Ranking minibinder variants against CML18

The target is the probable calcium-binding protein CML18 from Arabidopsis thaliana.

Target sequence: MSCDGGKPAPAKLGDEQLAELREIFRSFDQNKDGSLTELELGSLLRSLGLKPSQDQLDTLIQKADRNNNGLVEFSEFVALVEPDLVKCPYTDDQLKAIFRMFDRDGNGYITAAELAHSMAKLGHALTAEELTGMIKEADRDGDGCIDFQEFVQAITSAAFDNAWG

Starting binder: SKRRFYLNRFKKMPGFTKKQEKEFEKFAKNAKKFVLDVDGEEEDPVFALLVGVAAFSFYFFYVPQ

Predicted complex (target, then binder):
Amino acid sequence: MSCDGGKPAPAKLGDEQLAELREIFRSFDQNKDGSLTELELGSLLRSLGLKPSQDQLDTLIQKADRNNNGLVEFSEFVALVEPDLVKCPYTDDQLKAIFRMFDRDGNGYITAAELAHSMAKLGHALTAEELTGMIKEADRDGDGCIDFQEFVQAITSAAFDNAWG
Amino acid sequence: SKRRFYLNRFKKMPGFTKKQEKEFEKFAKNAKKFVLDVDGEEEDPVFALLVGVAAFSFYFFYVPQ
Repeated sequence: MSCDGGKPAPAKLGDEQLAELREIFRSFDQNKDGSLTELELGSLLRSLGLKPSQDQLDTLIQKADRNNNGLVEFSEFVALVEPDLVKCPYTDDQLKAIFRMFDRDGNGYITAAELAHSMAKLGHALTAEELTGMIKEADRDGDGCIDFQEFVQAITSAAFDNAWG
Repeated sequence: SKRRFYLNRFKKMPGFTKKQEKEFEKFAKNAKKFVLDVDGEEEDPVFALLVGVAAFSFYFFYVPQ
């Protein structure tokens, strides 16, 4: 399950984010020739929290392979990942793991009490009004709890309704 | 590092007040302890940061200001 909440992607990555991404790219470029092999590309994408399939990697190499040698330059790498990075900072596995941090009973739902306890531990003890408002904004089906899909929508919509970068 | 990359992505959100910047830092700082308390074992620092960011996203965008 991806975190594409149905809204258009926000703005492109900023210059500082690109510079950091370039440093990460270089750390996987063992030959220092400005290009990554398919294996290095896969390792880099996973280090950024992405989960590319083999078909996705093959497609990317095929599109980007200007030298017919299966290598990807930094600009091609950026074009590849930028939509996903500006769209959603989370992988499916990360989303599930994060949800479990809040779902203390493991029953697939986050109650208001569970959310309030977690927020207080993370640094903000919610007032009753704040908690009620938060639940109402996240709880799309009106059942008073937040299931996994509502959780994903809430954290990805909030992150990507404002321009990242 | 990977943690710094993710941190910088989230700190670049436009419209943060000084109060909201302080709240973001508090969520990010406390996230490691929170994950340890829940799981009972040390987690990857990137994951802990992402938990803190997720909680801050709920606070920032869904709590009435």

All structures and binding outcomes here are computer predictions, not measurements.

Q: Binder Phe27, in helix 2, rests against target Met119, Leu122 and His124. Would you expect Phe27Met to loosen the binder's hold?

A: No, the predicted hold is about the same, and the mutation is not kept. The binder shifts, and methionine only grazes those residues, suggesting that the ring is dispensable.

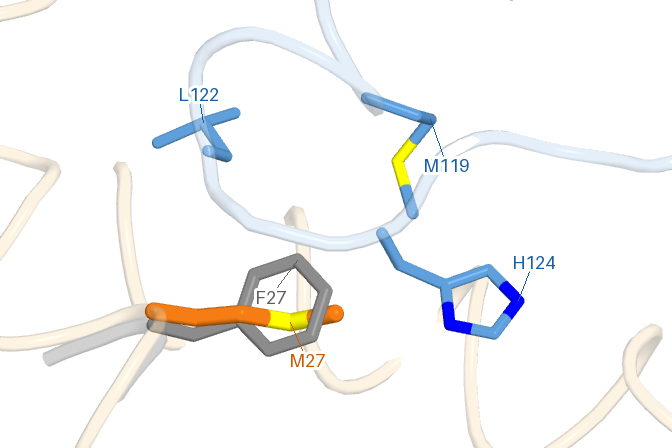
Phe27Met near target Met119, Leu122 and His124 (blue), with the old binder overlaid on the new pose, the old side chain gray and the new one orange. Only one of the repeated predictions is pictured each time, with dashes for its possible hydrogen bonds; the text follows the consensus of the predictions, so the two can differ.

Q: Binder Phe61, in helix 3, touches target Ala158 and Asn162. Is Phe61Trp a downgrade from the best design so far?

A: No, it is predicted to be a lateral move, so it is set aside. Tryptophan keeps both contacts and reaches target Ser157, but the extra surface apparently adds little.

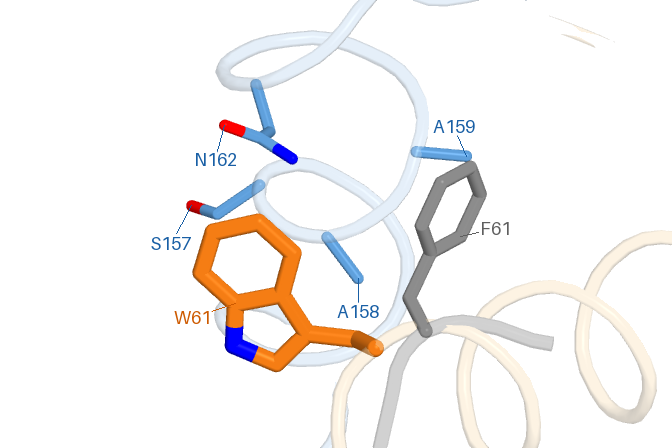
Phe61Trp beside target Ser157, Ala158, Ala159 and Asn162.

Q: Binder Asn30, in helix 2, lies against target Leu122 and hydrogen-bonds to its backbone. How does Asn30Asp affect the favourability of binding?

A: Predicted favourability goes down, and no reliable pose emerges. Aspartate probably puts a negative charge beside a backbone oxygen and a greasy side chain, neither of which welcomes it.

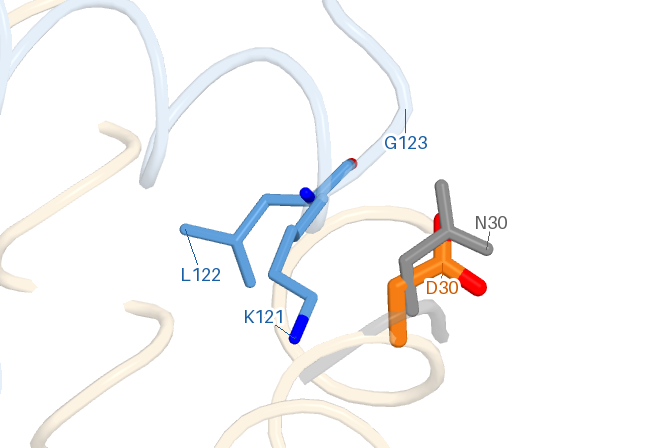
Asn30Asp with target Lys121, Leu122 and Gly123.

Q: Binder Arg9, in helix 1, touches target Gln17, Leu85 and Pro89 and hydrogen-bonds to the Leu85 backbone. Would you expect Arg9Trp to loosen the hold?

A: Yes, the modelled hold loosens. Tryptophan meets target Leu13, Gln17, Leu85 and Val86, and its backbone bonds to Gln17, but the bond to Leu85 disappears. A broad, rigid ring may fit here less easily than a flexible chain.

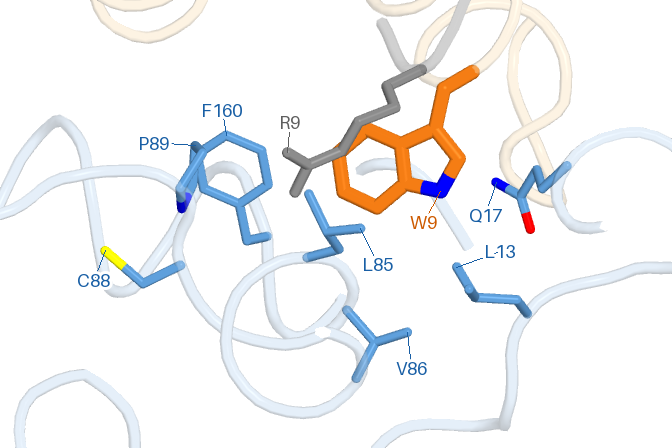
Arg9Trp among target Leu13, Gln17, Leu85, Val86 and Pro89.

Q: Binder Tyr6, in helix 1, contacts target Leu48 and bonds to its backbone. In helix 3, binder Leu50 touches target Tyr90 and Gln94, while binder Val53 grazes that tyrosine. Is combining Tyr6Trp, Leu50Tyr and Val53Tyr a downgrade?

A: No, the prediction is essentially level, and none is kept. The pose shifts, taking tryptophan to target Pro89, Tyr90 and Ala159, while the new tyrosines find no new partners. Gains and losses along helix 1 may cancel.

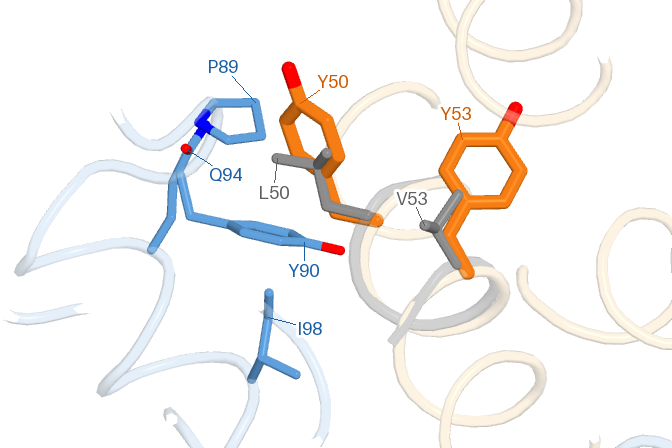
Leu50Tyr and Val53Tyr near target Pro89, Tyr90, Gln94 and Ile98.

Q: Binder Arg9 contacts target Gln17, Leu85 and Pro89, binder loop residue Met13 touches target Trp164, and binder Phe61 meets target Ala158 and Asn162. How do Arg9Leu, Met13Glu and Phe61His together affect the favourability of binding?

A: It is essentially unaffected in the prediction, so the starting design stays. Leucine still touches target Leu85 and Pro89, glutamate has no lasting partner, and histidine meets target Ala154. The separate effects cannot be untangled.

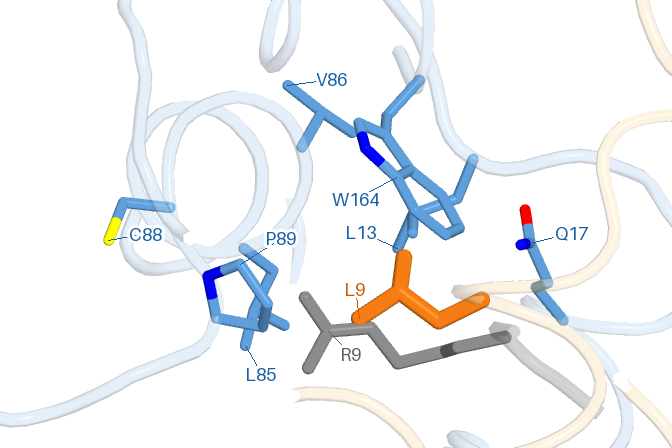
Arg9Leu among target Gln17, Leu85, Pro89 and Trp164.

Q: Binder Asp39, in helix 2, sits against target Met101. Would you expect Asp39Leu to loosen the hold?

A: No, the computed hold hardly changes, and aspartate stays. Leucine touches the same methionine. It looks like a better chemical match, but contacts traded elsewhere may offset any benefit.

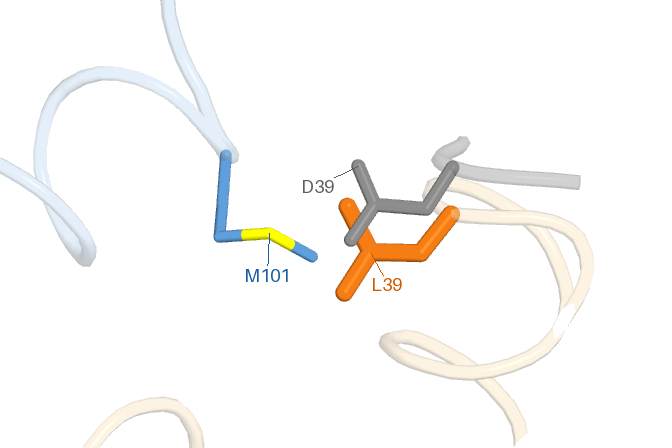
Asp39Leu beside target Met101.

Q: Binder Phe34, in helix 2, nestles against target Ser118, Lys121 and Leu122. Should Phe34Thr count as a downgrade?

A: Yes, it is a predicted downgrade, with no dependable pose. Threonine is probably too small and polar to cover this patch, and its branching near the backbone suits a helix less well.

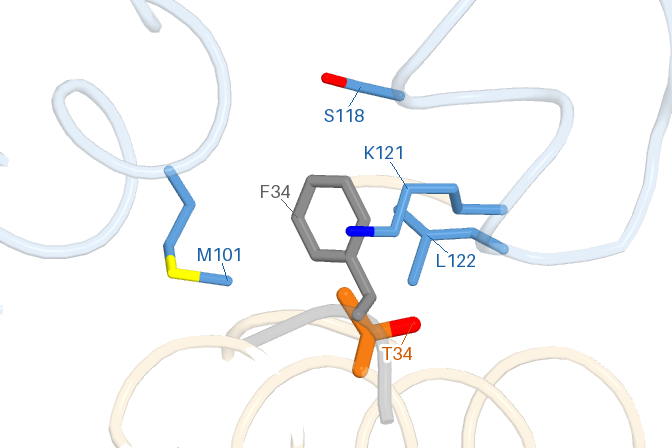
Phe34Thr with target Met101, Ser118, Lys121 and Leu122.

Q: Binder Val51, in helix 3, contacts target Ile98 and Phe102. What does Val51Lys do to the favourability of binding?

A: Predicted favourability falls sharply, and the binder cannot be placed with confidence. The likely cause is the cost of burying a long, charged side chain against two hydrophobic residues.

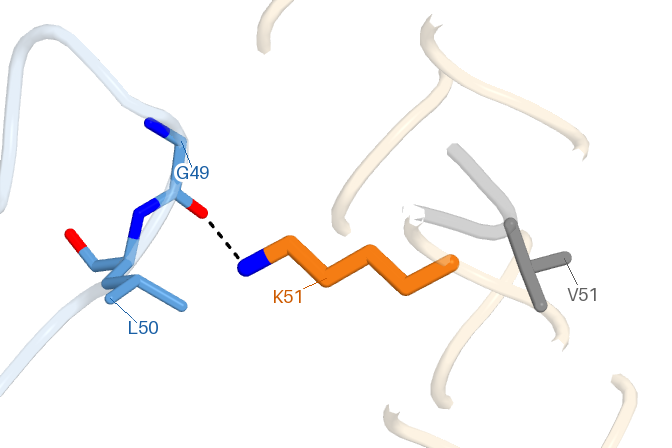
Val51Lys near target Gly49 and Leu50, with the old binder overlaid on the new pose.

Q: Binder Glu23, in helix 2, only brushes target Gly123 and His124. Would you expect Glu23Leu to loosen the hold?

A: No, the predicted hold is about the same, so the mutation is not kept. Leucine settles against target His124, but helix 1 exchanges contacts too, which may mask a small local gain.

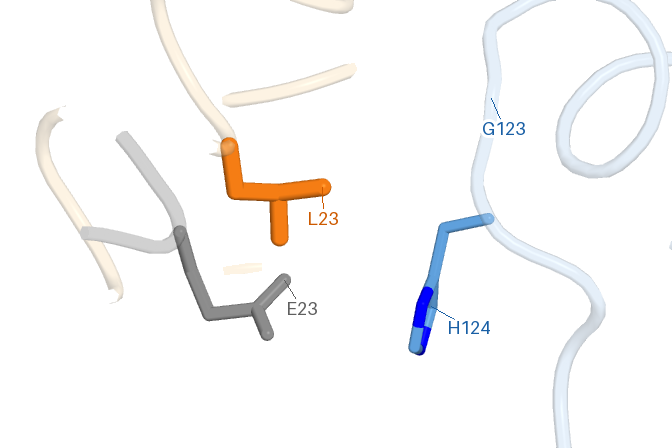
Glu23Leu beside target Gly123 and His124.

Q: Binder Phe10, in helix 1, touches target Pro89 and Trp164, binder Asp39 meets target Met101, and binder loop residue Val63 rests on target Glu130 and Met134. Is combining Phe10Met, Asp39Ile and Val63Tyr a downgrade?

A: Yes, a large predicted downgrade, with no trustworthy pose. Since binder position 39 tolerates leucine, suspicion leans toward the other two mutations, but the trial isolates none of them.

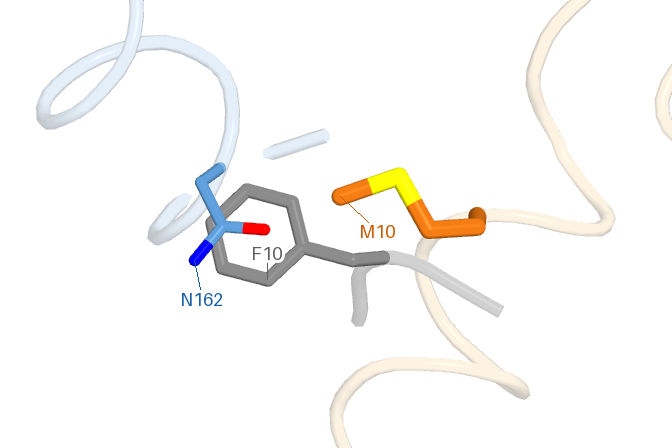
Phe10Met near target Asn162, with the old binder overlaid on the new pose.

Q: How does Phe10Leu alone, removing the ring that touches target Pro89 and Trp164, affect the favourability of binding?

A: Computed favourability is essentially unaffected, and phenylalanine stays. The binder shifts and leucine finds target Phe160, suggesting that helix 1 has more than one comparable way to sit.

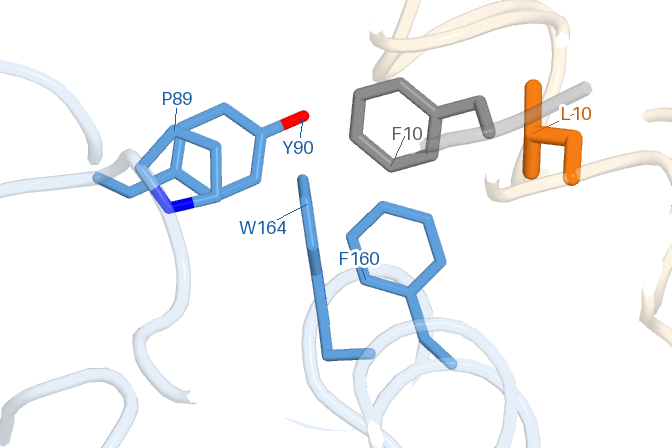
Phe10Leu among target Pro89, Tyr90, Phe160 and Trp164.

Q: Binder Tyr59, in helix 3, leans on target His124. Would you expect Tyr59Asn to loosen the hold?

A: Yes, the predicted hold loosens greatly, leaving the pose uncertain. Asparagine can form hydrogen bonds, but probably lacks the reach and flat surface that the ring offers the histidine.

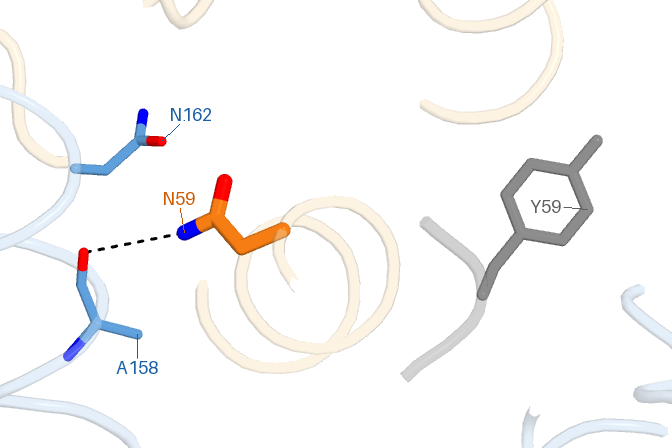
Tyr59Asn near target Ala158 and Asn162, with the old binder overlaid on the new pose.

Q: Binder Lys12, in helix 1, forms a salt bridge with target Glu16. Should Lys12Gln be considered a downgrade?

A: No, it is a slight predicted upgrade and becomes the best design so far. Glutamine has no lasting target contact, and helix 1 loses others as well, so the contacts do not explain the gain.

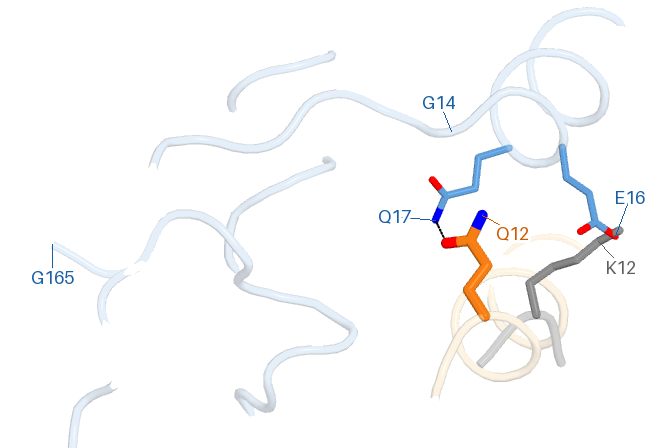
Lys12Gln near target Gly14, Glu16, Gln17 and Gly165.

Q: Binder Phe61 now touches target Ala159. How is the favourability of binding affected by Phe61Arg?

A: It is about the same in the prediction, so the mutation is set aside. Arginine lies against target Ala154 and hydrogen-bonds to target Ser157. This site appears to accept polar and aromatic side chains alike.

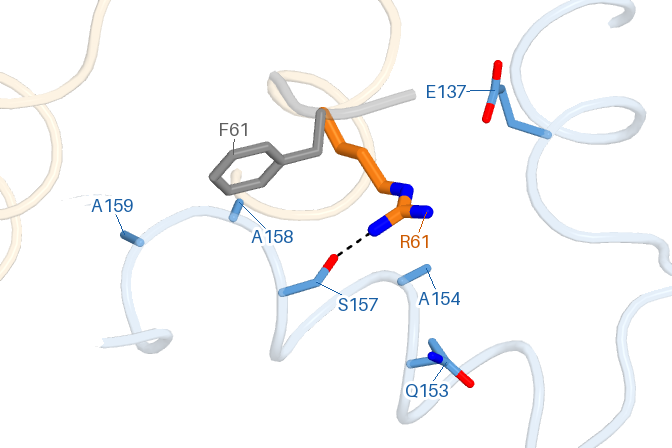
Phe61Arg with target Ala154, Ser157, Ala158 and Ala159.

Q: Binder Glu23 now hydrogen-bonds to target His124, binder Phe27 touches target Met119, Leu122 and His124, and binder Phe61 meets target Ala159. Would you expect Glu23Leu, Phe27Met and Phe61Arg together to loosen the hold?

A: No, the predicted hold tightens slightly, and all three join Lys12Gln. Leucine covers target His124, methionine contacts target Met119 and Leu122, and arginine bonds to target Ser157. Binder Tyr59 also gains target Met119, Leu126 and a hydrogen bond to Glu130. Each mutation is neutral in its own trial, so they may cooperate, perhaps by giving that tyrosine room.

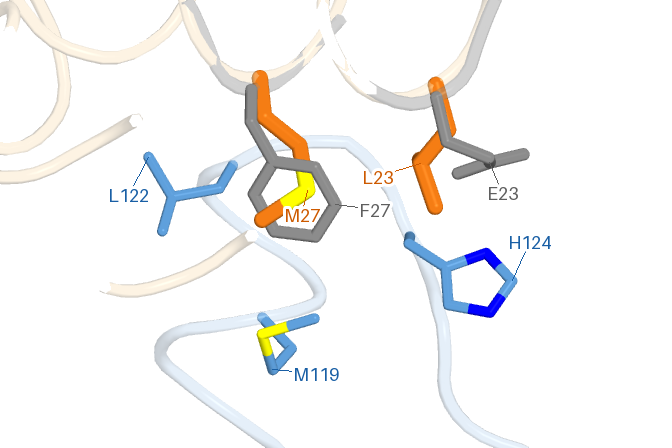
Phe27Met and Glu23Leu near target Met119, Leu122 and His124, with the old binder overlaid on the new pose.

Q: Binder Arg4, in helix 1, lies against target Lys51. Is Arg4Gln a downgrade from the best design so far?

A: Yes, a predicted downgrade, even though it removes one of two neighbouring positive charges. Glutamine finds no stable partner, and binder Phe10 and Met13 lose target Ala159. Arginine's length may help position the helix.

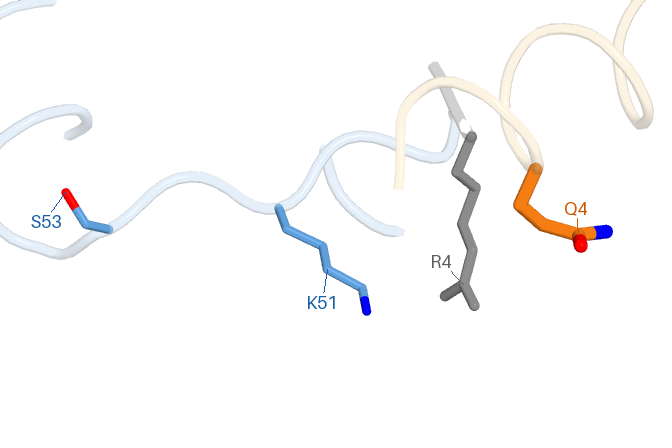
Arg4Gln beside target Lys51 and Ser53.

Q: Binder Lys2, at the start of helix 1, now has no consistent target contact. How does Lys2Pro affect the favourability of binding?

A: Predicted favourability goes up, and the mutation is kept. Proline rests on target Ser47, binder Ser1 and Arg4 engage target Glu20, and binder Phe5 reaches target Leu13. Proline is well tolerated at the beginning of a helix, and its rigidity may steady this end.

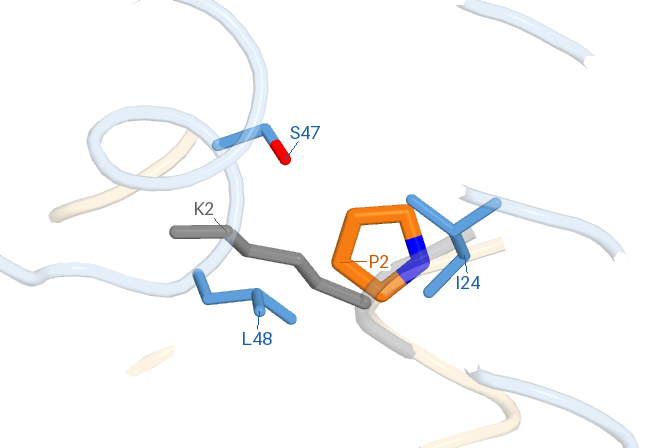
Lys2Pro near target Ile24, Ser47 and Leu48, with the old binder overlaid on the new pose.

Q: Binder Asn30 still touches target Leu122 and bonds to its backbone. Would you expect Asn30Met to loosen the hold?

A: No, the modelled hold is essentially unchanged, and asparagine stays. Methionine keeps the contact without the hydrogen bond. This suggests that Asn30Asp suffers more from its charge than from losing that bond.

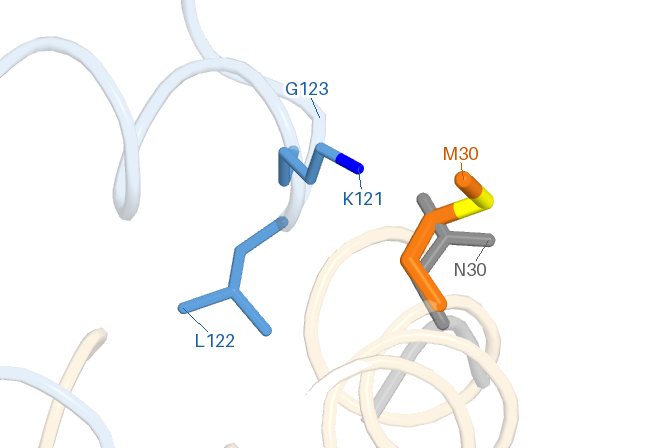
Asn30Met with target Lys121, Leu122 and Gly123.

The best design overall carries Lys2Pro, Lys12Gln, Glu23Leu, Phe27Met and Phe61Arg. Its predicted binding is far better than that of the starting design, although confidence in the modelled interface is only moderate.

Final binder: SPRRFYLNRFKQMPGFTKKQEKLFEKMAKNAKKFVLDVDGEEEDPVFALLVGVAAFSFYFRYVPQ

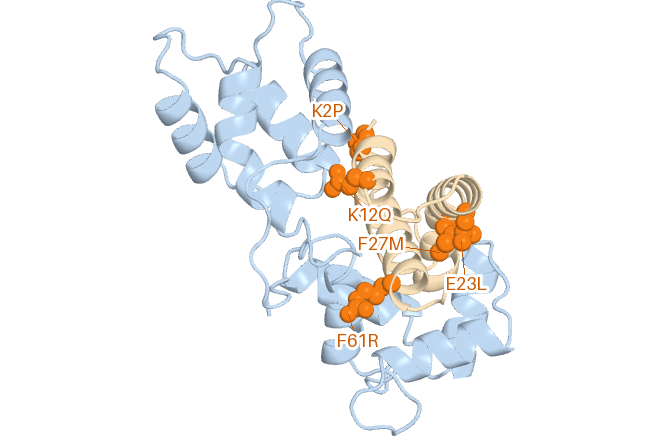
The final complex, with the target pale blue, the binder pale orange and side chains that differ from the start as orange spheres.

The predictions favor a largely hydrophobic face on binder helices 2 and 3. The clearest evidence supports a small nonpolar residue at binder position 51 against target Phe102, a large aromatic at 34 against target Met101, Phe102 and Leu122, and tyrosine at 59, where it can both pack and hydrogen-bond with target His124 and Glu130. Binder Phe47, Phe58 and Tyr62 extend this face, though no trial tests them.

Around that core, the predictions favor proline at binder position 2, arginine at 4, which ends up in a salt bridge with target Glu20, and, slightly, glutamine over lysine at 12. Binder Leu23, Met27 and Arg61 offer a small benefit as a set. Position 61 is permissive on its own, and 30 accepts either asparagine or methionine.

The substitutions to avoid in the binder, by these predictions, are a charge at 51, a short polar residue at 34 or 59, a negative charge at 30, tryptophan at 9, glutamine at 4, and the combination of Phe10Met, Asp39Ile and Val63Tyr.